The starting design was an antibody Fv modelled against a DUF7455 domain-containing protein from Jatrophihabitans sp., sitting across a target loop and the helical surface beside it.

Target: MSTHARQRNSFALTAADRCDRCSARAVVVTVMRSGGSLLWCAHHYGLNEAALRDGAAVVMRDERPTR

Starting Fv: VH: EVQLVQSGAEVKKPGSSVKVSCKASGYTFTDSLISWVRQAPGQGLEWMGEIDLDYGTTYYAQKFQGRVTITADESTSTAYMELSSLRSEDTAVYYCARSPVTGGGLFDYWGQGTLVTVSS VL: NFMLTQPHSVSESPGKTVTISCTRSSGDIGDAYVQWYQQRPGSAPTTVIYRDDERPSGVPDRFSGSIDSSSNSASLTISGLKTEDEADYYCQSYDIISGEFVFGGGTKLTVL

Modelled complex:
Amino acid sequence: MSTHARQRNSFALTAADRCDRCSARAVVVTVMRSGGSLLWCAHHYGLNEAALRDGAAVVMRDERPTR
Amino acid sequence: EVQLVQSGAEVKKPGSSVKVSCKASGYTFTDSLISWVRQAPGQGLEWMGEIDLDYGTTYYAQKFQGRVTITADESTSTAYMELSSLRSEDTAVYYCARSPVTGGGLFDYWGQGTLVTVSS
Amino acid sequence: NFMLTQPHSVSESPGKTVTISCTRSSGDIGDAYVQWYQQRPGSAPTTVIYRDDERPSGVPDRFSGSIDSSSNSASLTISGLKTEDEADYYCQSYDIISGEFVFGGGTKLTVL
């Protein structure tokens, strides 16, 4: 679990919110076990979804068209 | 001090494979991604693929899909890039580059580069 | 993938200002951050601008970055040119469709 996850007061996503991996528009917010959050584009969330689930990350916002 | 130190230059024949190493120090290895970027002589930079060291996931540029494999050994803080079925067009300097996990796609530290020459 | 088009070369005198453009061929320049790297001969690239317009620690404030949505481009501006600024410069962004990082073709800056 990364110690670099950001702290958020809101999980609502705007056009200014960007994927932490690549800077594309963020469409998923996860809260990590450490309590911080990460922002994901659809691509990077999809690549890491299984690992996020295994690490007990919680999806707080999911604006992808498929769910 | 963050450092990425790569293995030495290689001369390879067409059809063979090369595996370049990239040893990281000065930071927590698993809090990063490593990308591989190459530069043919006199040419620009070309992204090949990445490994997310937090999650162990990889993604490759379509041009290299099927020929490139990126791996890592957490116990030695070392990433590897293997390129197979080498051709003369693969002659280039190969760089590893670090991205912070929240860096938004920035490559903030680069290895010194590894020249791979493919010739008969 | 989209292309990032840079001029092949630019030149300018010491003390003057140069701007290096980076034009995105399709899609929106604002879809991802633009980073800028400096590469001196025989050396690895180093960052001069990240997240469109931010400077890493140690990069002089005469380096600046900007985005122009109307021309679909990013720019690196170097004021007060010094001979040590002579280098190749690359922009870099991200293609949200292919999932790939994209570099511009590079610009050779000559300081006459």

All structures here, and every gain, loss or tie, were computed rather than measured. HC and LC mark the binder's heavy and light chains, each numbered sequentially.

CDR-H3 ran along target Asp20 and Arg21, hydrogen bonding through its backbone. Target Arg21 also met HC Leu33 and HC Asp52, while other CDR-H2 residues covered the helical stretch from target His43 to Leu52. CDR-L1 lay against target Arg18 and Ser23, and CDR-L3 against target Cys22, Ala24 and His44. This design was the first baseline, meaning the best design so far.

Round 1 put valine in place of HC Asp52, and versus the baseline it was predicted to bind far worse. The aspartate had formed a salt bridge with target Arg21, and the variant had no reliable pose. Valine is branched and uncharged, so it probably left the arginine without its charge partner.

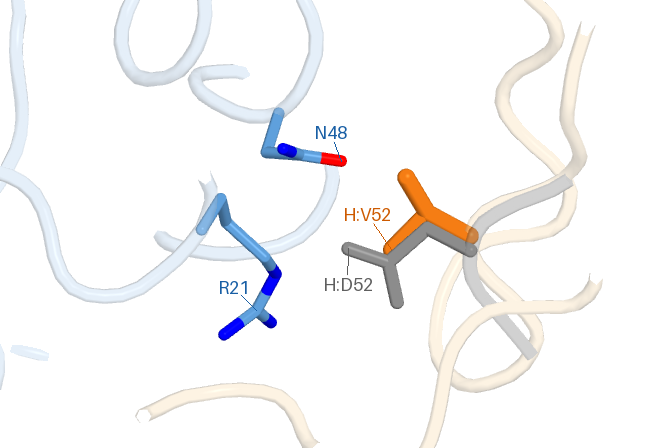
Valine in place of HC Asp52, overlaid on the baseline pose, with the old side chain gray, the new one orange, and target Arg21 and Asn48 blue. Throughout, dashed lines are the polar contacts of just the one model drawn; the text goes by what most predictions agree on, which may be fewer bonds.

When round 2 introduced serine in place of HC Asp54 and threonine in place of LC Ile96, predicted binding improved. The aspartate had grazed target Met1, Ser2 and Arg21, and serine grazed only the arginine. Threonine rested on target Ala24 as isoleucine had, while HC Gly104 lost a backbone hydrogen bond to target Ser23. These contacts did not explain the gain. Both edits entered the baseline.

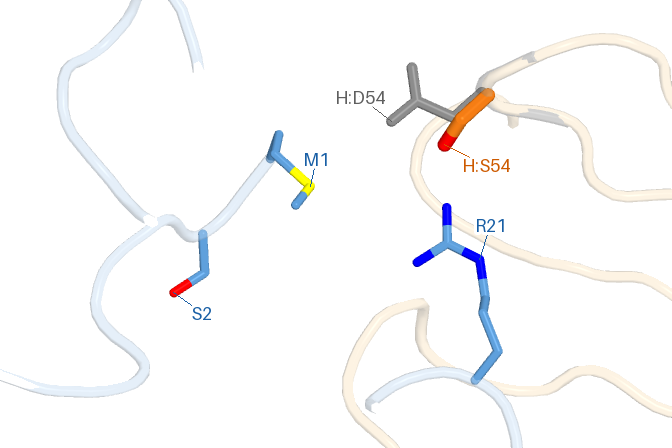
Serine in place of HC Asp54, with target Met1, Ser2 and Arg21.

In the round 3 variant, with glutamine in place of HC Glu50 and threonine in place of HC Tyr55, the modelled hold was far weaker. The glutamate had hydrogen bonded to target His44, and the tyrosine had covered target Trp40, Asn48, Ala51 and Leu52. No dependable pose emerged. Threonine may have been too short for that largely hydrophobic patch, though either edit could have been responsible.

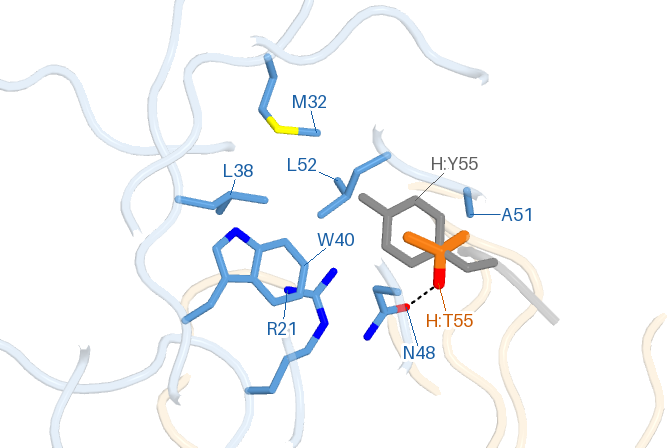
Threonine in place of HC Tyr55, with target Trp40, Asn48, Ala51 and Leu52.

Round 4 combined glycine in place of HC Asp52 with leucine in place of LC Ala32, and was expected to bind far worse than the baseline. The complex could not be modelled with confidence. Glycine removed the salt bridge to target Arg21, as valine had. Leucine might also have crowded target Arg18, Cys22 and Ser23, which the small CDR-L1 alanine had only brushed.

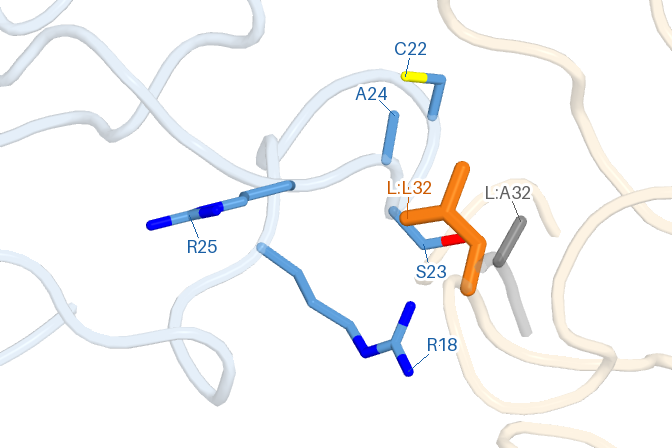
Leucine in place of LC Ala32, overlaid on the baseline pose, with target Arg18, Cys22 and Ser23.

Once serine went in place of HC Leu33 in round 5, computed binding weakened sharply. This CDR-H1 leucine had pressed against target Arg21, and the variant found no convincing pose. An arginine benefits from nonpolar packing as well as an opposite charge, and small, polar serine probably could not supply it.

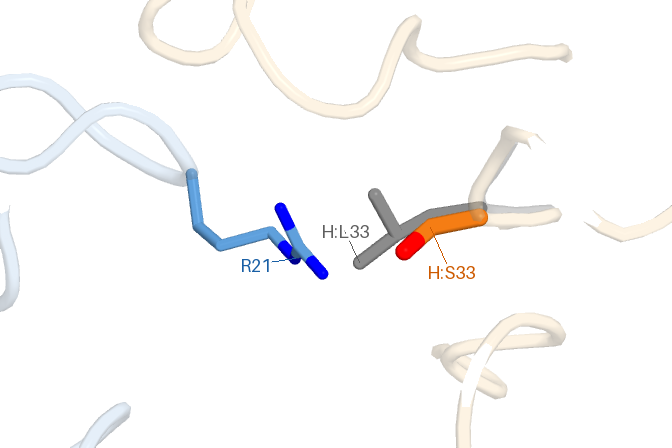
Serine in place of HC Leu33, with target Arg21.

With lysine in place of HC Gly104 and glutamate in place of HC Gly105, the round 6 variant had a far weaker predicted hold. The glycines had made backbone-to-backbone hydrogen bonds with target Asp20 and Arg21, respectively, and no trustworthy pose remained. Long, charged side chains plausibly kept CDR-H3 from bending or approaching as those bonds required.

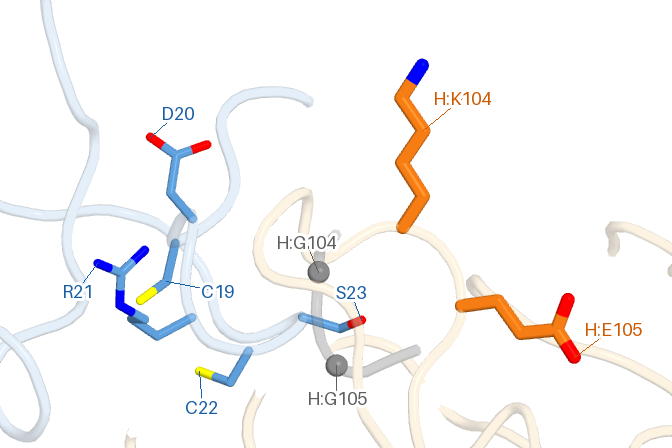
Lysine and glutamate in place of HC Gly104 and Gly105, with target Cys19 through Ser23.

Round 7 put phenylalanine in place of HC Tyr55, which was predicted to bind better than the baseline. The ring still lay on target Asn48, Ala51 and Leu52, but exchanged target Trp40 for Ala56. Dropping the hydroxyl likely suited this mostly nonpolar patch while preserving the ring's bulk. The edit was carried forward.

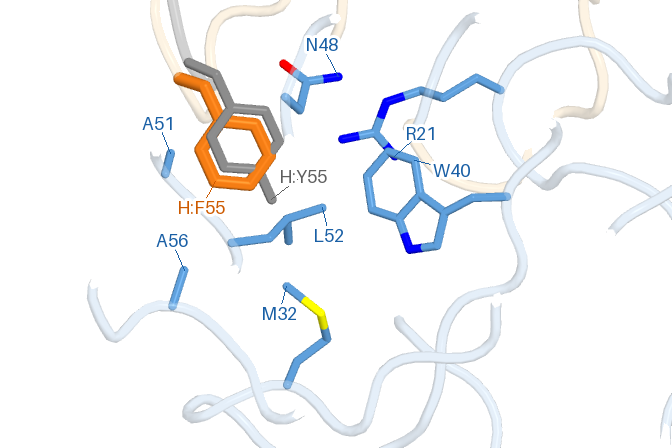
Phenylalanine in place of HC Tyr55, with target Trp40, Asn48, Ala51, Leu52 and Ala56.

When round 8 brought aspartate in place of LC Thr96 and proline in place of LC Gly99, modelled binding improved. Aspartate kept the contact with target Ala24, and proline settled against target His43, which glycine had hardly reached. Proline may have added packing and stiffened CDR-L3, but the round did not separate the two edits. Both joined the baseline.

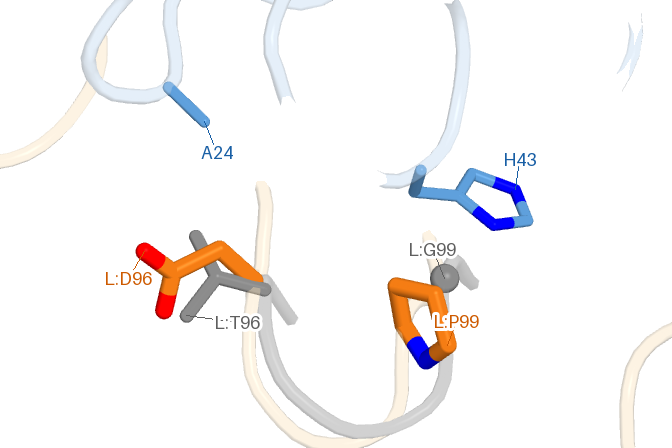
Aspartate in place of LC Thr96 and proline in place of LC Gly99, with target Ala24 and His43.

In the round 9 variant, carrying serine in place of HC Thr57 and glutamine in place of HC Tyr59, the computed hold was weaker. Serine kept the hydrogen bond to target Asn48 and also touched target Leu47. Glutamine stayed against target His43 and hydrogen bonded to it, but lacked the tyrosine's contact with Leu47. A hydrogen bond the baseline had acquired between HC Asp52 and target Asn48 also disappeared. The new contacts perhaps failed to replace a broad ring lying on the helix.

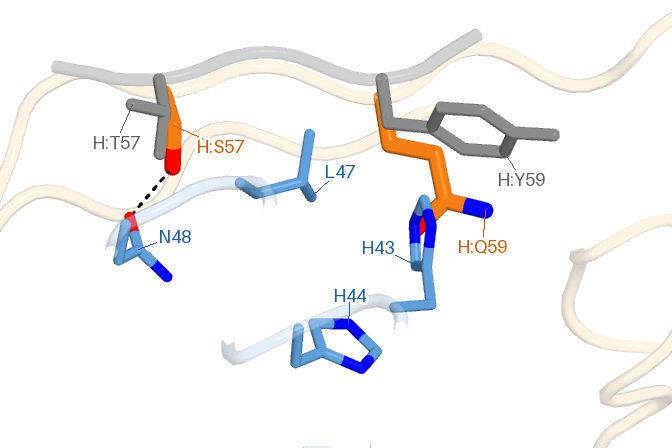
Serine in place of HC Thr57 and glutamine in place of HC Tyr59, with target His43, His44, Leu47 and Asn48.

Round 10, with isoleucine in place of HC Val101 and glycine in place of HC Leu106, was expected to bind about as well as the baseline, which stayed unchanged. Isoleucine preserved valine's packing and backbone hydrogen bond with target Arg21, and neither residue at HC 106 made lasting target contact. HC Gly103 rearranged its bond to target Asp20. The bond from HC Asp52 to target Asn48 vanished here too, suggesting that it mattered little.

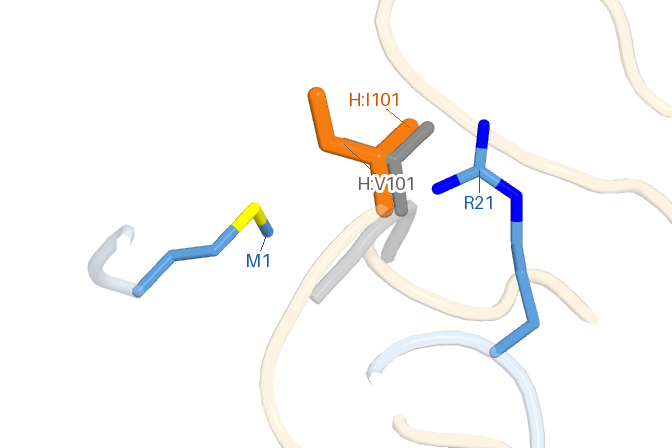
Isoleucine in place of HC Val101, with target Met1 and Arg21.

When round 11 introduced arginine in place of both HC Phe55 and HC Tyr59, predicted binding fell steeply. The rings had together covered target His43, Leu47, Asn48, Ala51, Leu52 and Ala56, and the variant could not be placed reliably. Two flexible, positively charged side chains were probably a poor match for so much nonpolar surface.

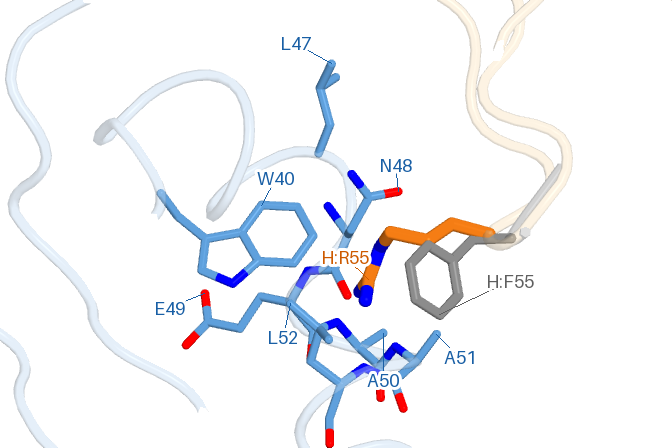
Arginine in place of HC Phe55, overlaid on the baseline pose, with target Trp40 and Leu47 through Leu52.

In round 12's variant, with histidine in place of HC Thr102, the modelled hold was weaker. Threonine had leaned on target Asp20. Histidine did too, adding a hydrogen bond to it and reaching target Leu38. Elsewhere, HC Phe55 gained contact with target Met32 and Trp40, and HC Thr57 packed against target Asn48, which lost its bond to HC Asp52. The contacts, mostly gains, offered no clear explanation.

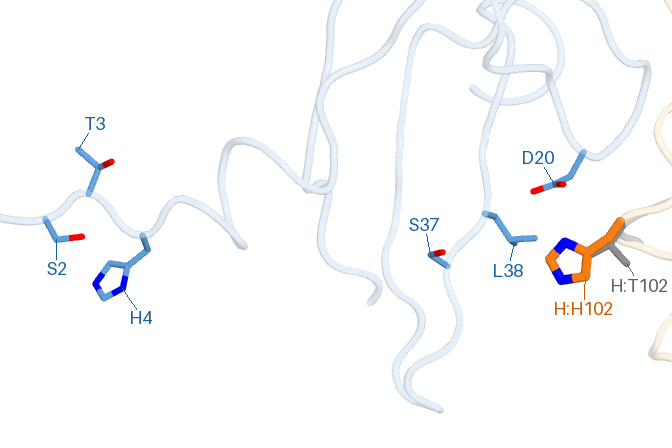
Histidine in place of HC Thr102, with target His4, Asp20 and Leu38.

Round 13 put alanine in place of HC Gly105, and versus the baseline it was predicted to bind worse. Alanine kept the backbone bond to target Arg21 and gained contact with target Cys22. The HC Gly103 bond rearranged and HC Asp52 let go of target Asn48, but both shifts had been tolerated in round 10. The added methyl may instead have strained a closely fitted loop.

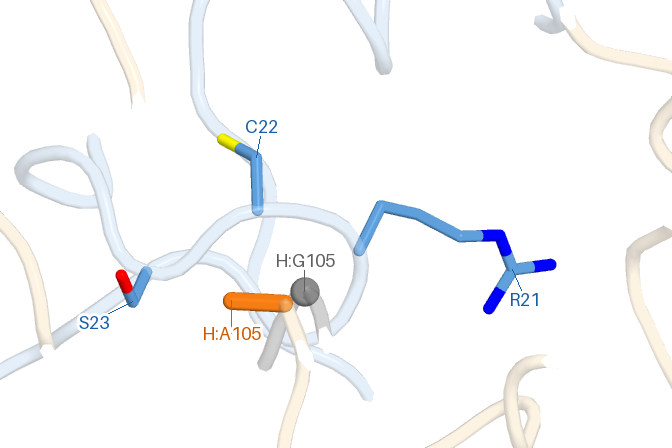
Alanine in place of HC Gly105, with target Arg21, Cys22 and Ser23.

When round 14 introduced glycine in place of HC Pro100 and lysine in place of LC Pro99, computed binding weakened greatly. Lysine still lay against target His43. HC Pro100 had made no steady contact, and glycine merely skimmed target Asp20 and Arg21, but neighbouring HC Val101 lost both its packing and its backbone bond with that arginine. This suggested that the rigid proline had held CDR-H3 in shape.

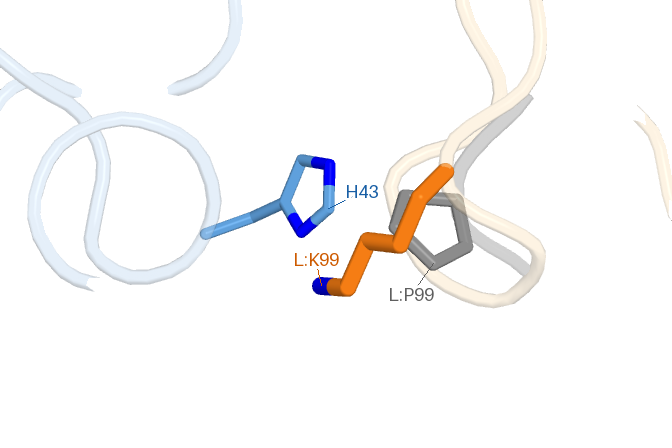
Lysine in place of LC Pro99, with target His43.

In the round 15 variant, with phenylalanine in place of HC Tyr59 and tyrosine in place of LC Pro56, the predicted hold was essentially unchanged. Phenylalanine covered target His43 and Leu47 as tyrosine had, so the hydroxyl seemed dispensable. LC 56, in CDR-L2, had no persistent target contact either way, and HC Val101 picked up a contact with target Thr3. Neither edit was kept.

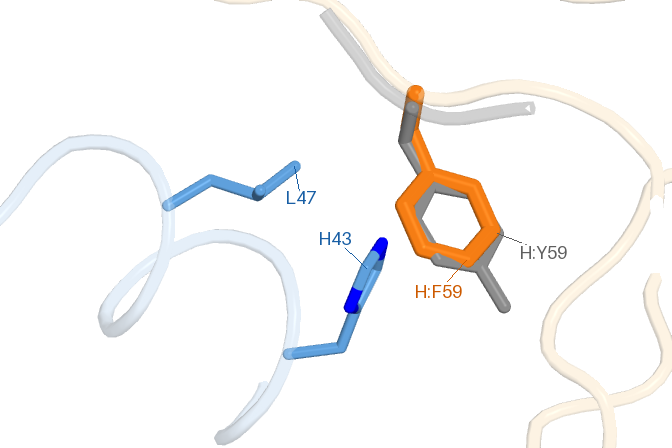
Phenylalanine in place of HC Tyr59, with target His43 and Leu47.

Round 16 tested lysine in place of LC Pro99 alone, and it was expected to bind about as well as the baseline, which kept its proline. Both residues rested on target His43, lysine presumably through its hydrocarbon stem. That pointed to the glycine at HC 100 as the likely cause of round 14's drop, and argued against proline's stiffness being needed at LC 99.

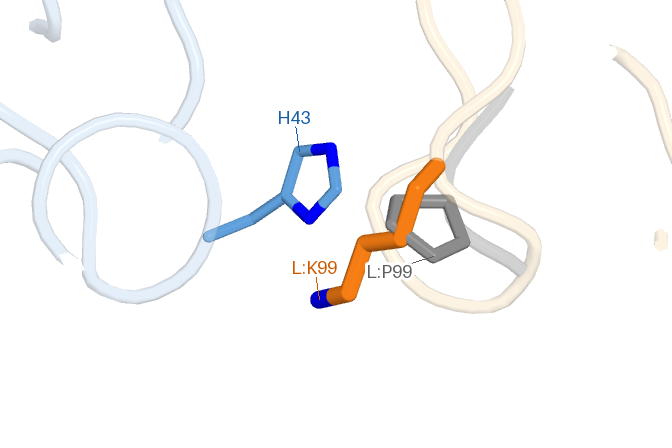
Lysine in place of LC Pro99, beside target His43.

The best design overall came from round 8 and was predicted to bind far better than the start, with a confidently modelled interface. It carried HC Ser54, HC Phe55, LC Asp96 and LC Pro99.

Final Fv: VH: EVQLVQSGAEVKKPGSSVKVSCKASGYTFTDSLISWVRQAPGQGLEWMGEIDLSFGTTYYAQKFQGRVTITADESTSTAYMELSSLRSEDTAVYYCARSPVTGGGLFDYWGQGTLVTVSS VL: NFMLTQPHSVSESPGKTVTISCTRSSGDIGDAYVQWYQQRPGSAPTTVIYRDDERPSGVPDRFSGSIDSSSNSASLTISGLKTEDEADYYCQSYDDISPEFVFGGGTKLTVL

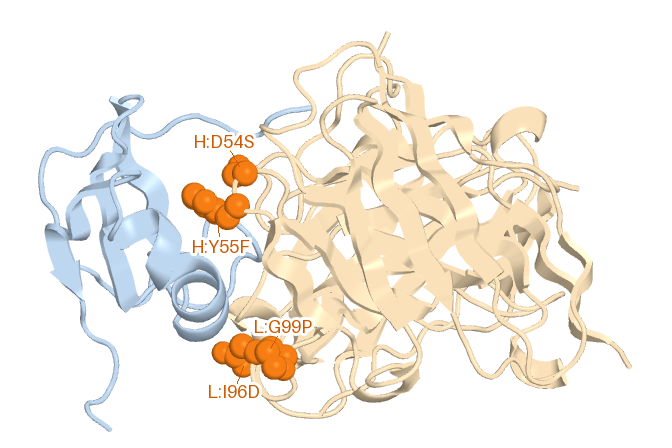
The final complex, with the target pale blue, the binder pale orange and side chains that differ from the start as orange spheres.

Overall, the predictions favored a binder that surrounded target Arg21 with a negative charge at HC 52, leucine at HC 33 and a branched hydrophobic residue at HC 101. They favored proline at HC 100, threonine over histidine at HC 102, and a run of glycines bonding to the backbone of target Asp20 and Arg21. On the helical side they preferred aromatic rings: phenylalanine at HC 55, and tyrosine or phenylalanine at HC 59. Either proline or lysine served at LC 99 against target His43.

The changes they disfavored were removing the acid at HC 52, making HC 33 small and polar, loosening CDR-H3 and adding even a methyl at HC 105. Replacing the CDR-H2 rings with polar or charged side chains also looked worth avoiding, although that evidence came only from paired edits.